The target was Sjogrens syndrome scleroderma autoantigen 1 from Thermocladium.

Target sequence: MASSDPVIRRMAELMREGAALTQYACPTCGTPLLRLKSGKYYCARCDKEVVLVKSEEEERSVSIRYGLVGVRDVVYGKIMAISRTLESSREVDDVDRSTAALINLLRALDLLNHLIGGEQEKHAD

Starting nanobody binder, numbered sequentially along the chain: QVQLVESGGGLVQAEGSLRLSCLVSGDFFEYSILGWYRQAPGKQREFVARIIGDDNKSYADSVRGRFTISKDNSKKTLYLQMGSLQPEDTAVYYCRLLFFDEYWGQGTQVTVSS

Structure prediction before any mutation:
Amino acid sequence: MASSDPVIRRMAELMREGAALTQYACPTCGTPLLRLKSGKYYCARCDKEVVLVKSEEEERSVSIRYGLVGVRDVVYGKIMAISRTLESSREVDDVDRSTAALINLLRALDLLNHLIGGEQEKHAD
Amino acid sequence: QVQLVESGGGLVQAEGSLRLSCLVSGDFFEYSILGWYRQAPGKQREFVARIIGDDNKSYADSVRGRFTISKDNSKKTLYLQMGSLQPEDTAVYYCRLLFFDEYWGQGTQVTVSS
């Protein structure tokens, strides 16, 4: 029975909610991709967003987003490191310096999150 | 300071196989869009394959089904497995990395004899 496959059922459910079946296949598993209302491509078998690049402009946009994700990962790592330093600090001056660095890193993280999310909106068309 | 060095090119008979490698220096390999391009004599450089993240792969129509792009993040190495090679695949193959800016290797020659 065609409907007994849970992936096919999931795809049908998403299509009833407004997703469209596309001509593109998931590069990992070969399942036809759905285009969600948001404009994103989705593989129901892998249960993840798939990024398709159909033009040089789309490639640049994706590259910027991936690049910012890489920078964000570095910032996140620095937050973890400074948090460990702060945990072991006993002197007021050491605590103050670590806290100041942490505040700056948290501001950078917030900016990176906005840039990553805001960049997606610009290129949803 | 990103440097890309291709290797694995050479002369091969039609229907043969080759595996190209591209060693990348730099800290952001895993966050970069990586790809292979080629330029045949007298032609413009053309797209061959691209990988985004670990498993989002795209191919030019002319190579789909015959070529496989892959990478190893720990070795910072991009690969192109080329099968069912034809004389039309003869070209200089270039590794490309996109991380805010575009970076290219110097290329490796692939020659497919009939």

All structures and binding effects described here were predicted by computation, and none was measured.

The first design, R96K+F100L, altered the binder's CDR3, where R96 formed a salt bridge with target E59 and F100 lay against target G67, L68 and V71. It was predicted to bind worse than the starting baseline. It could not be placed reliably on the target, so neither mutation could be singled out.

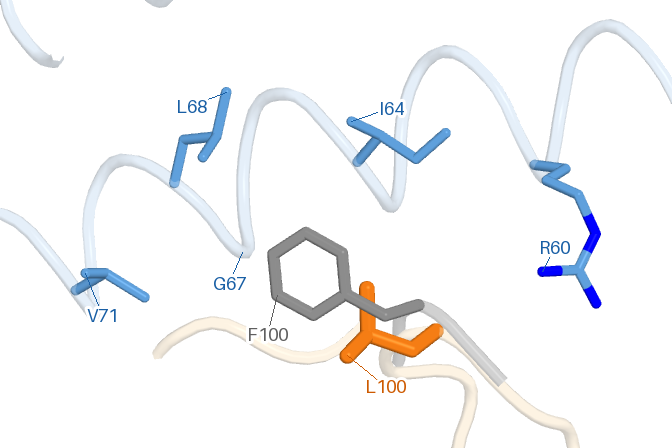
F100L is shown near target I64, G67, L68 and V71, with the old side chain gray, the new one orange and target residues blue. Dashes in these pictures mark polar contacts in a single prediction; only those that persist from model to model count as bonds in the text.

K57P+L98R changed a CDR2 lysine that grazed target P27 and a CDR3 leucine that contacted target E59 and S63. These mutations were expected to help, and the design became the baseline. P57 made a backbone hydrogen bond to target T28, while R98 formed salt bridges with target E56 and E59. Pairing with these glutamates plausibly outweighed repulsion from nearby target R60, although the proline may also have contributed.

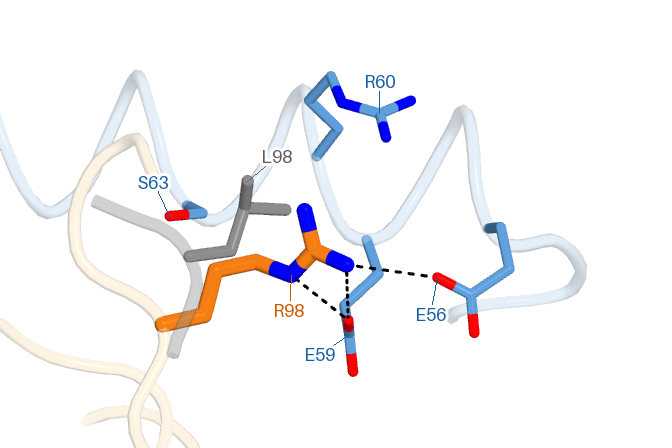
L98R is shown with target E56, E59, R60 and S63.

Y31L+R98S replaced that arginine along with CDR1 Y31, which rested on target V69 and G70 and hydrogen-bonded to target D73. Predicted binding was far worse, and no dependable complex emerged. Leucine cannot make the tyrosine's hydrogen bond, nor serine the arginine's salt bridges, so either loss could have mattered.

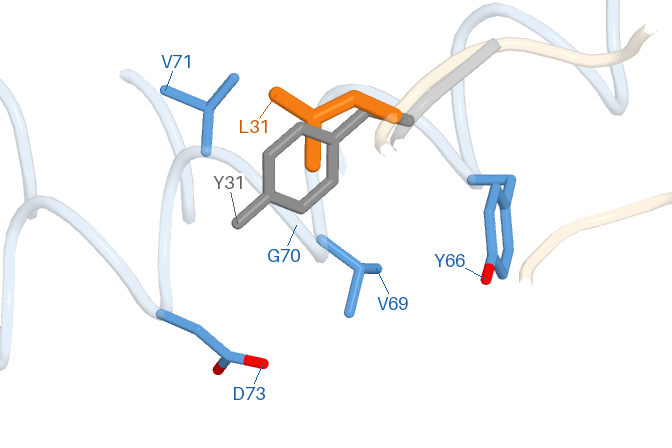
Y31L is shown with target Y66, V69, G70 and D73.

In CDR2, R50V+N56I removed a salt bridge to target E59 and an asparagine that touched target V51. The pair was expected to hurt. The binder's position was uncertain, but leaving E59 with less positive charge around it was one possible cause.

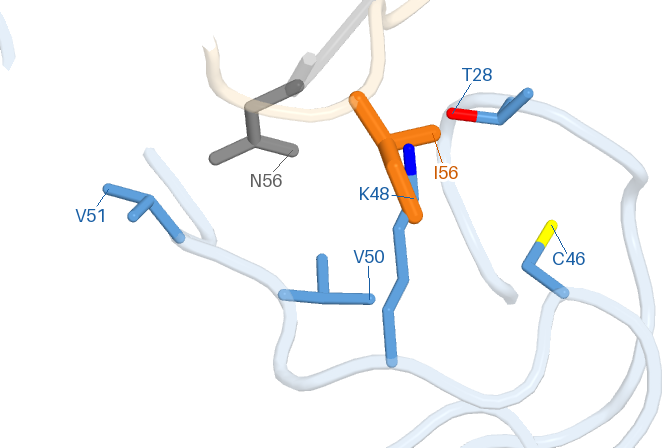
N56I is overlaid on the baseline pose near target T28, K48 and V51.

Y31F+N56T took the hydroxyl from the tyrosine bonded to target D73 and again replaced the asparagine beside target V51. This design was predicted to bind worse. F31 kept the ring's contacts but lost the hydrogen bond, and T56 only brushed target T28 and K48. Binder D55 also exchanged a hydrogen bond to target K48 for one to target Y66, so the missing hydroxyl was only one candidate explanation.

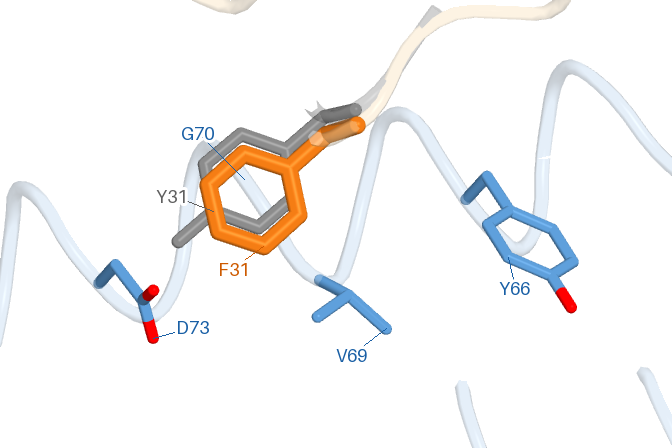
Y31F is shown with target Y66, V69, G70 and D73.

The single mutation P57W replaced the proline whose backbone bonded to target T28. It was expected to hurt greatly, and the model gave no trustworthy arrangement of the complex. Tryptophan may have been too bulky beside this target loop, or the binder may have needed proline's restraint on its backbone.

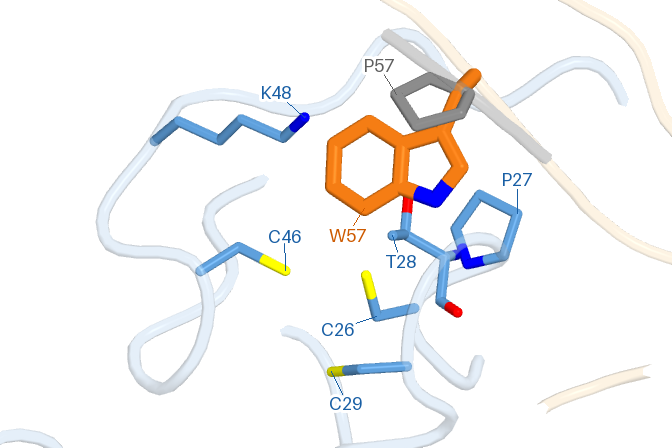
P57W is overlaid on the baseline pose near target P27, T28 and C29.

P57S+R96N+F100Q changed the same proline, an arginine now paired with target E56 and E59, and a phenylalanine now lying against target I64 and G67. The design was predicted to bind far worse and could not be positioned with confidence. Backbone rigidity, positive charge and aromatic surface were all removed together, leaving their separate effects unknown.

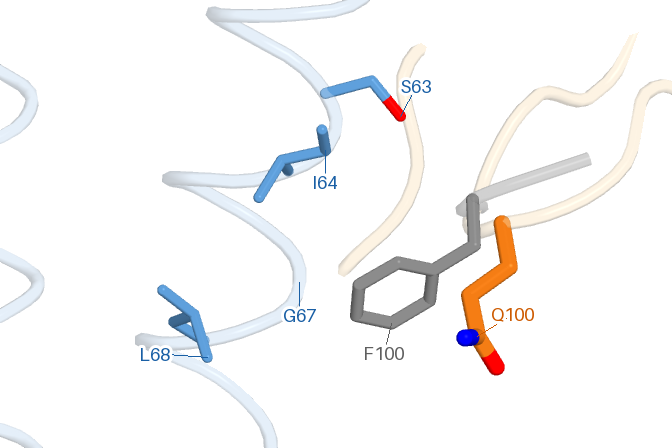
F100Q is overlaid on the baseline pose near target S63, I64, G67 and L68.

In S58Q+Y59F+F99S, the original CDR2 serine and tyrosine touched target P27 and T28, respectively, and the CDR3 phenylalanine touched target G67. The combination was predicted to bind better and was adopted as the baseline. Q58 reached the backbone of target V51 with a hydrogen bond, F59 made a backbone-to-backbone bond with target P27, and S99 made a backbone bond to target S63. Binder F100 also regained contact with target L68. Firmer anchoring of CDR2 probably contributed, though no mutation was tested alone.

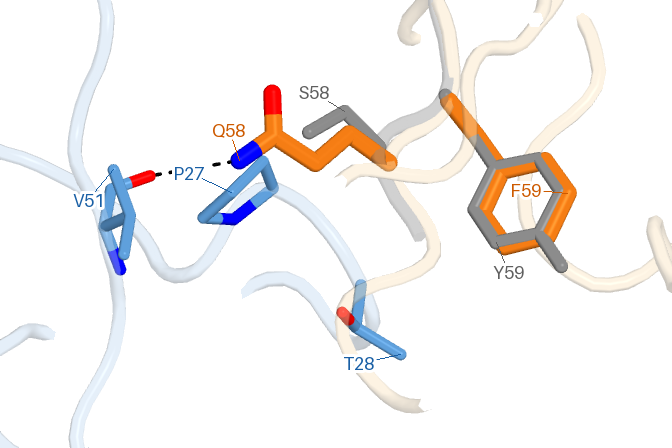
S58Q and Y59F are shown with target P27, T28 and V51.

G53A+D55E enlarged two CDR2 residues: a glycine that scarcely reached target Y66, and an aspartate that made a salt bridge and a backbone hydrogen bond with target K48. The changes were expected to help and were carried forward. A53 sat against target Y66, while E55 hydrogen-bonded to that tyrosine and contacted target V51. The added methyl group and longer acidic side chain apparently fitted around Y66 well enough to offset the lost salt bridge.

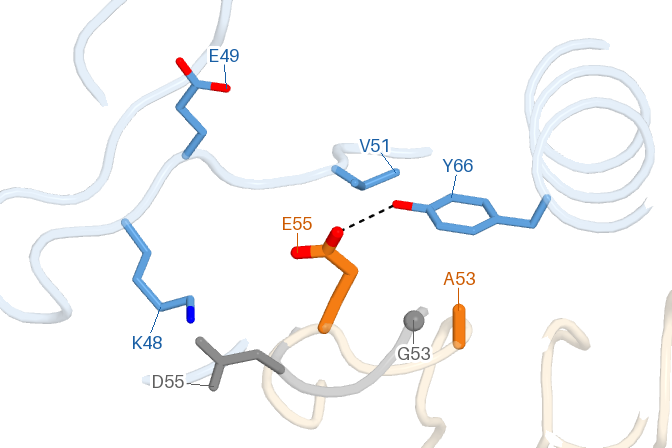
D55E and G53A are shown with target K48, E49, V51 and Y66.

I52L+F100A altered a CDR2 isoleucine contacting target V51 and Y66, and the phenylalanine covering target I64, G67, L68 and V71. Binding was predicted to be far worse. L52 kept the same partners, whereas A100 left its hydrophobic patch and made only a backbone hydrogen bond to target R60. Binder F28 also lost target G70 and V71. Removal of the ring was the likelier cause, since helix glycines leave shallow surfaces that an aromatic side chain can cover.

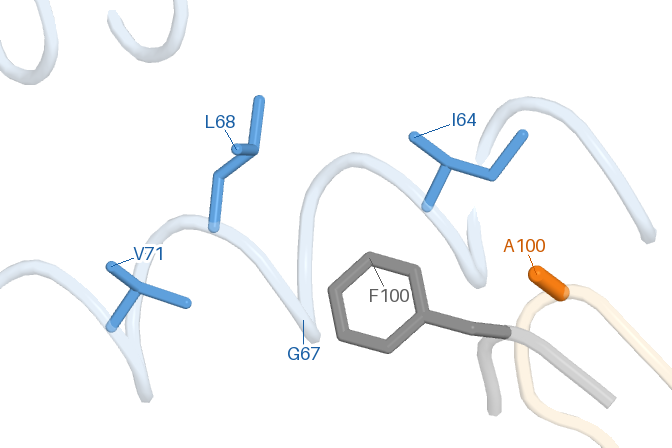
F100A is shown with target I64, G67, L68 and V71.

E55I+F100Y replaced the glutamate beside target V51 and Y66 and added a hydroxyl to the ring over target L68 and V71. These mutations were expected to hurt severely. No reliable binding geometry was obtained, but isoleucine could not have kept the hydrogen bond to Y66, and the new hydroxyl may have suited the nonpolar patch poorly.

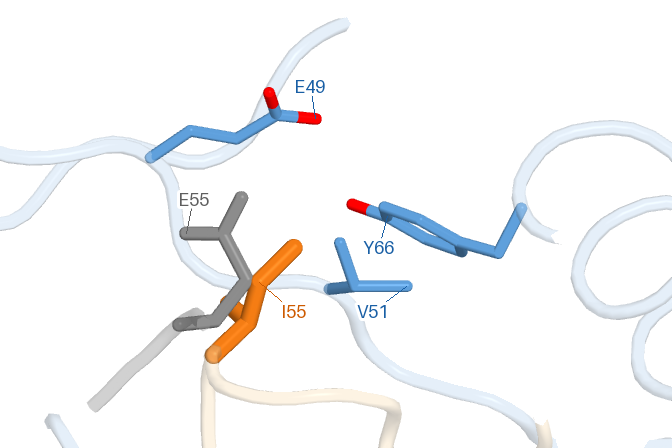
E55I is shown with target E49, V51 and Y66.

P57I, made alone, again changed the proline bonded to target T28. The design was predicted to bind far worse. I57 still made backbone hydrogen bonds to T28, but binder E55 lost target V51 and Y66, and binder N56 lost target K48. Together with P57W, this suggested that proline's value lay in shaping CDR2 more than in its own hydrogen bond.

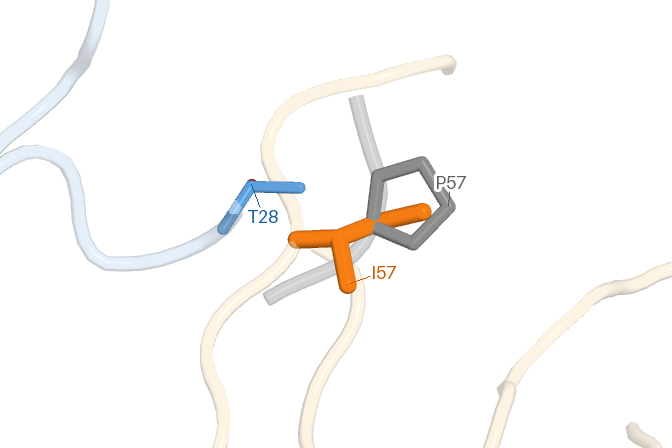
P57I is shown with target T28.

I33T changed a CDR1 isoleucine that lay against target E59 and S63. This mutation was expected to help, and it joined the baseline. T33 kept the contact with E59 and hydrogen-bonded to S63, while binder R96 recovered a salt bridge with target E56. Threonine retains isoleucine's branched shape but is smaller and polar, which probably suited these polar neighbors better.

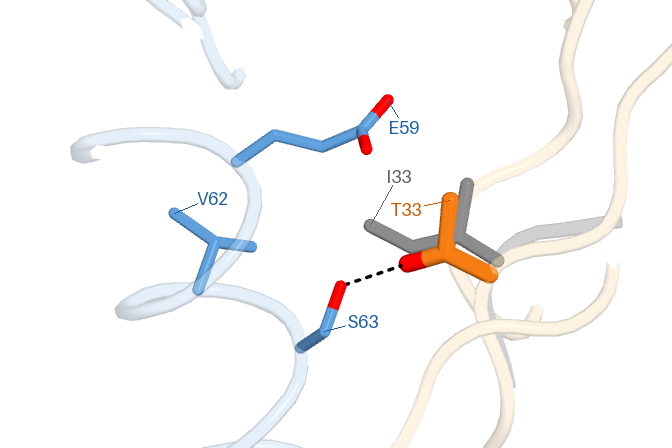
I33T is shown with target E59, V62 and S63.

P57S+R96L replaced the proline at target T28 and the arginine bridging target E56 and E59. Far worse binding was predicted. S57 preserved the backbone hydrogen bond, but L96 only skimmed E59. Binder I52 and A53 also came away from target Y66. Both the lost charge and a looser CDR2 were plausible causes.

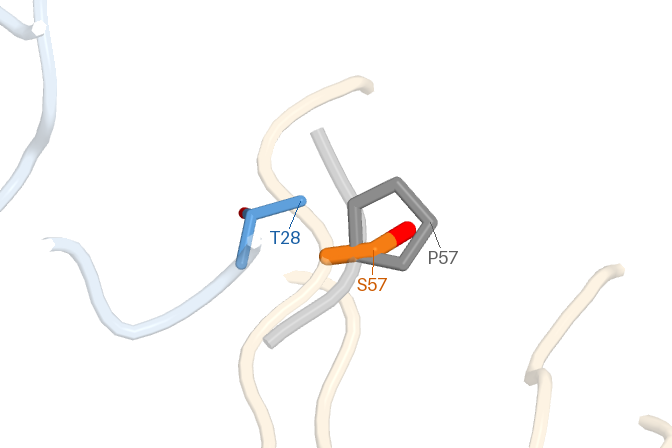
P57S is shown with target T28.

Y31R+F59G+F100W changed the tyrosine at target V69, G70 and D73, the phenylalanine backbone-bonded to target P27, and the ring spanning target I64, G67, L68 and V71. The set was expected to hurt substantially. R31 formed a salt bridge with D73 but left G70, G59 made no lasting contact, and W100 retained only I64 and L68. The new charge pair apparently could not offset the lost backbone bond and poorer coverage of the helix glycines.

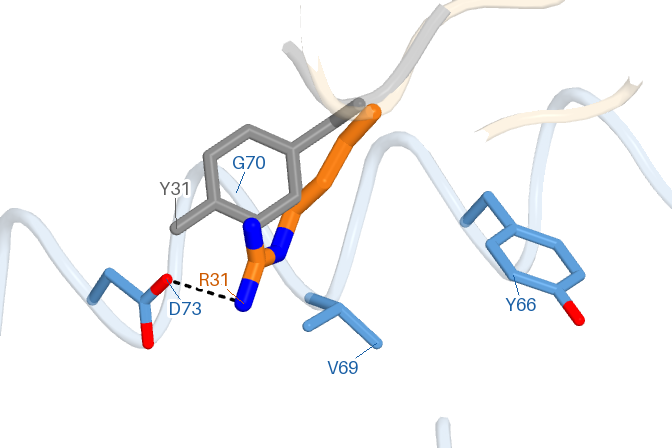
Y31R is shown with target Y66, V69, G70 and D73.

Y31R+I52V+N56Y combined the same substitution at target D73 with changes to the isoleucine touching target V62 and Y66 and the asparagine now touching target T28. It was predicted to bind far worse. R31 paired with D73 and this time kept both V69 and G70, V52 lost V62, and Y56 contacted target K48 instead of T28. These modest shifts did not clearly explain so large a decline.

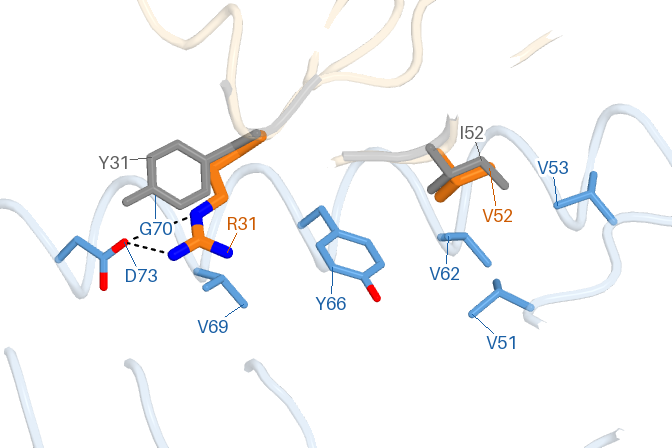
Y31R and I52V are shown with target V62, Y66, V69, G70 and D73.

The best design overall carried I33T+G53A+D55E+K57P+S58Q+Y59F+L98R+F99S. It was predicted to bind far better than the starting nanobody, and its interface was modelled with confidence.

Final sequence: QVQLVESGGGLVQAEGSLRLSCLVSGDFFEYSTLGWYRQAPGKQREFVARIIADENPQFADSVRGRFTISKDNSKKTLYLQMGSLQPEDTAVYYCRLRSFDEYWGQGTQVTVSS

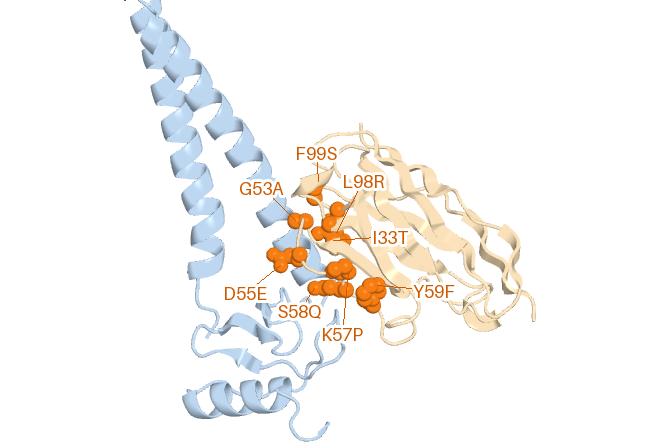
The final complex is shown with the target pale blue, the binder pale orange and side chains that differ from the start as orange spheres.

On the target helix, the predictions favored positive charge followed by aromatic cover. Binder arginines at 50, 96 and 98 met the acidic patch of target E56 and E59, and a small polar threonine at 33 bonded to target S63. Farther along, binder F28, Y31 and F100 covered the glycine-rich, nonpolar surface from target G67 to V71, with the Y31 hydroxyl reaching target D73.

In CDR2, the predictions favored hydrophobic I52, small A53 and hydrogen-bonding E55 around target Y66. They also favored a rigid P57, a Q58 able to reach the backbone of target V51, and F59 held backbone to backbone with target P27.

The clearest change to avoid was replacing binder P57 with a bulky residue. Every design that replaced one of those arginines, or Y31, I52, N56 or F100, was also predicted to bind worse, even with conservative substitutions, although those mutations were always tested in combination.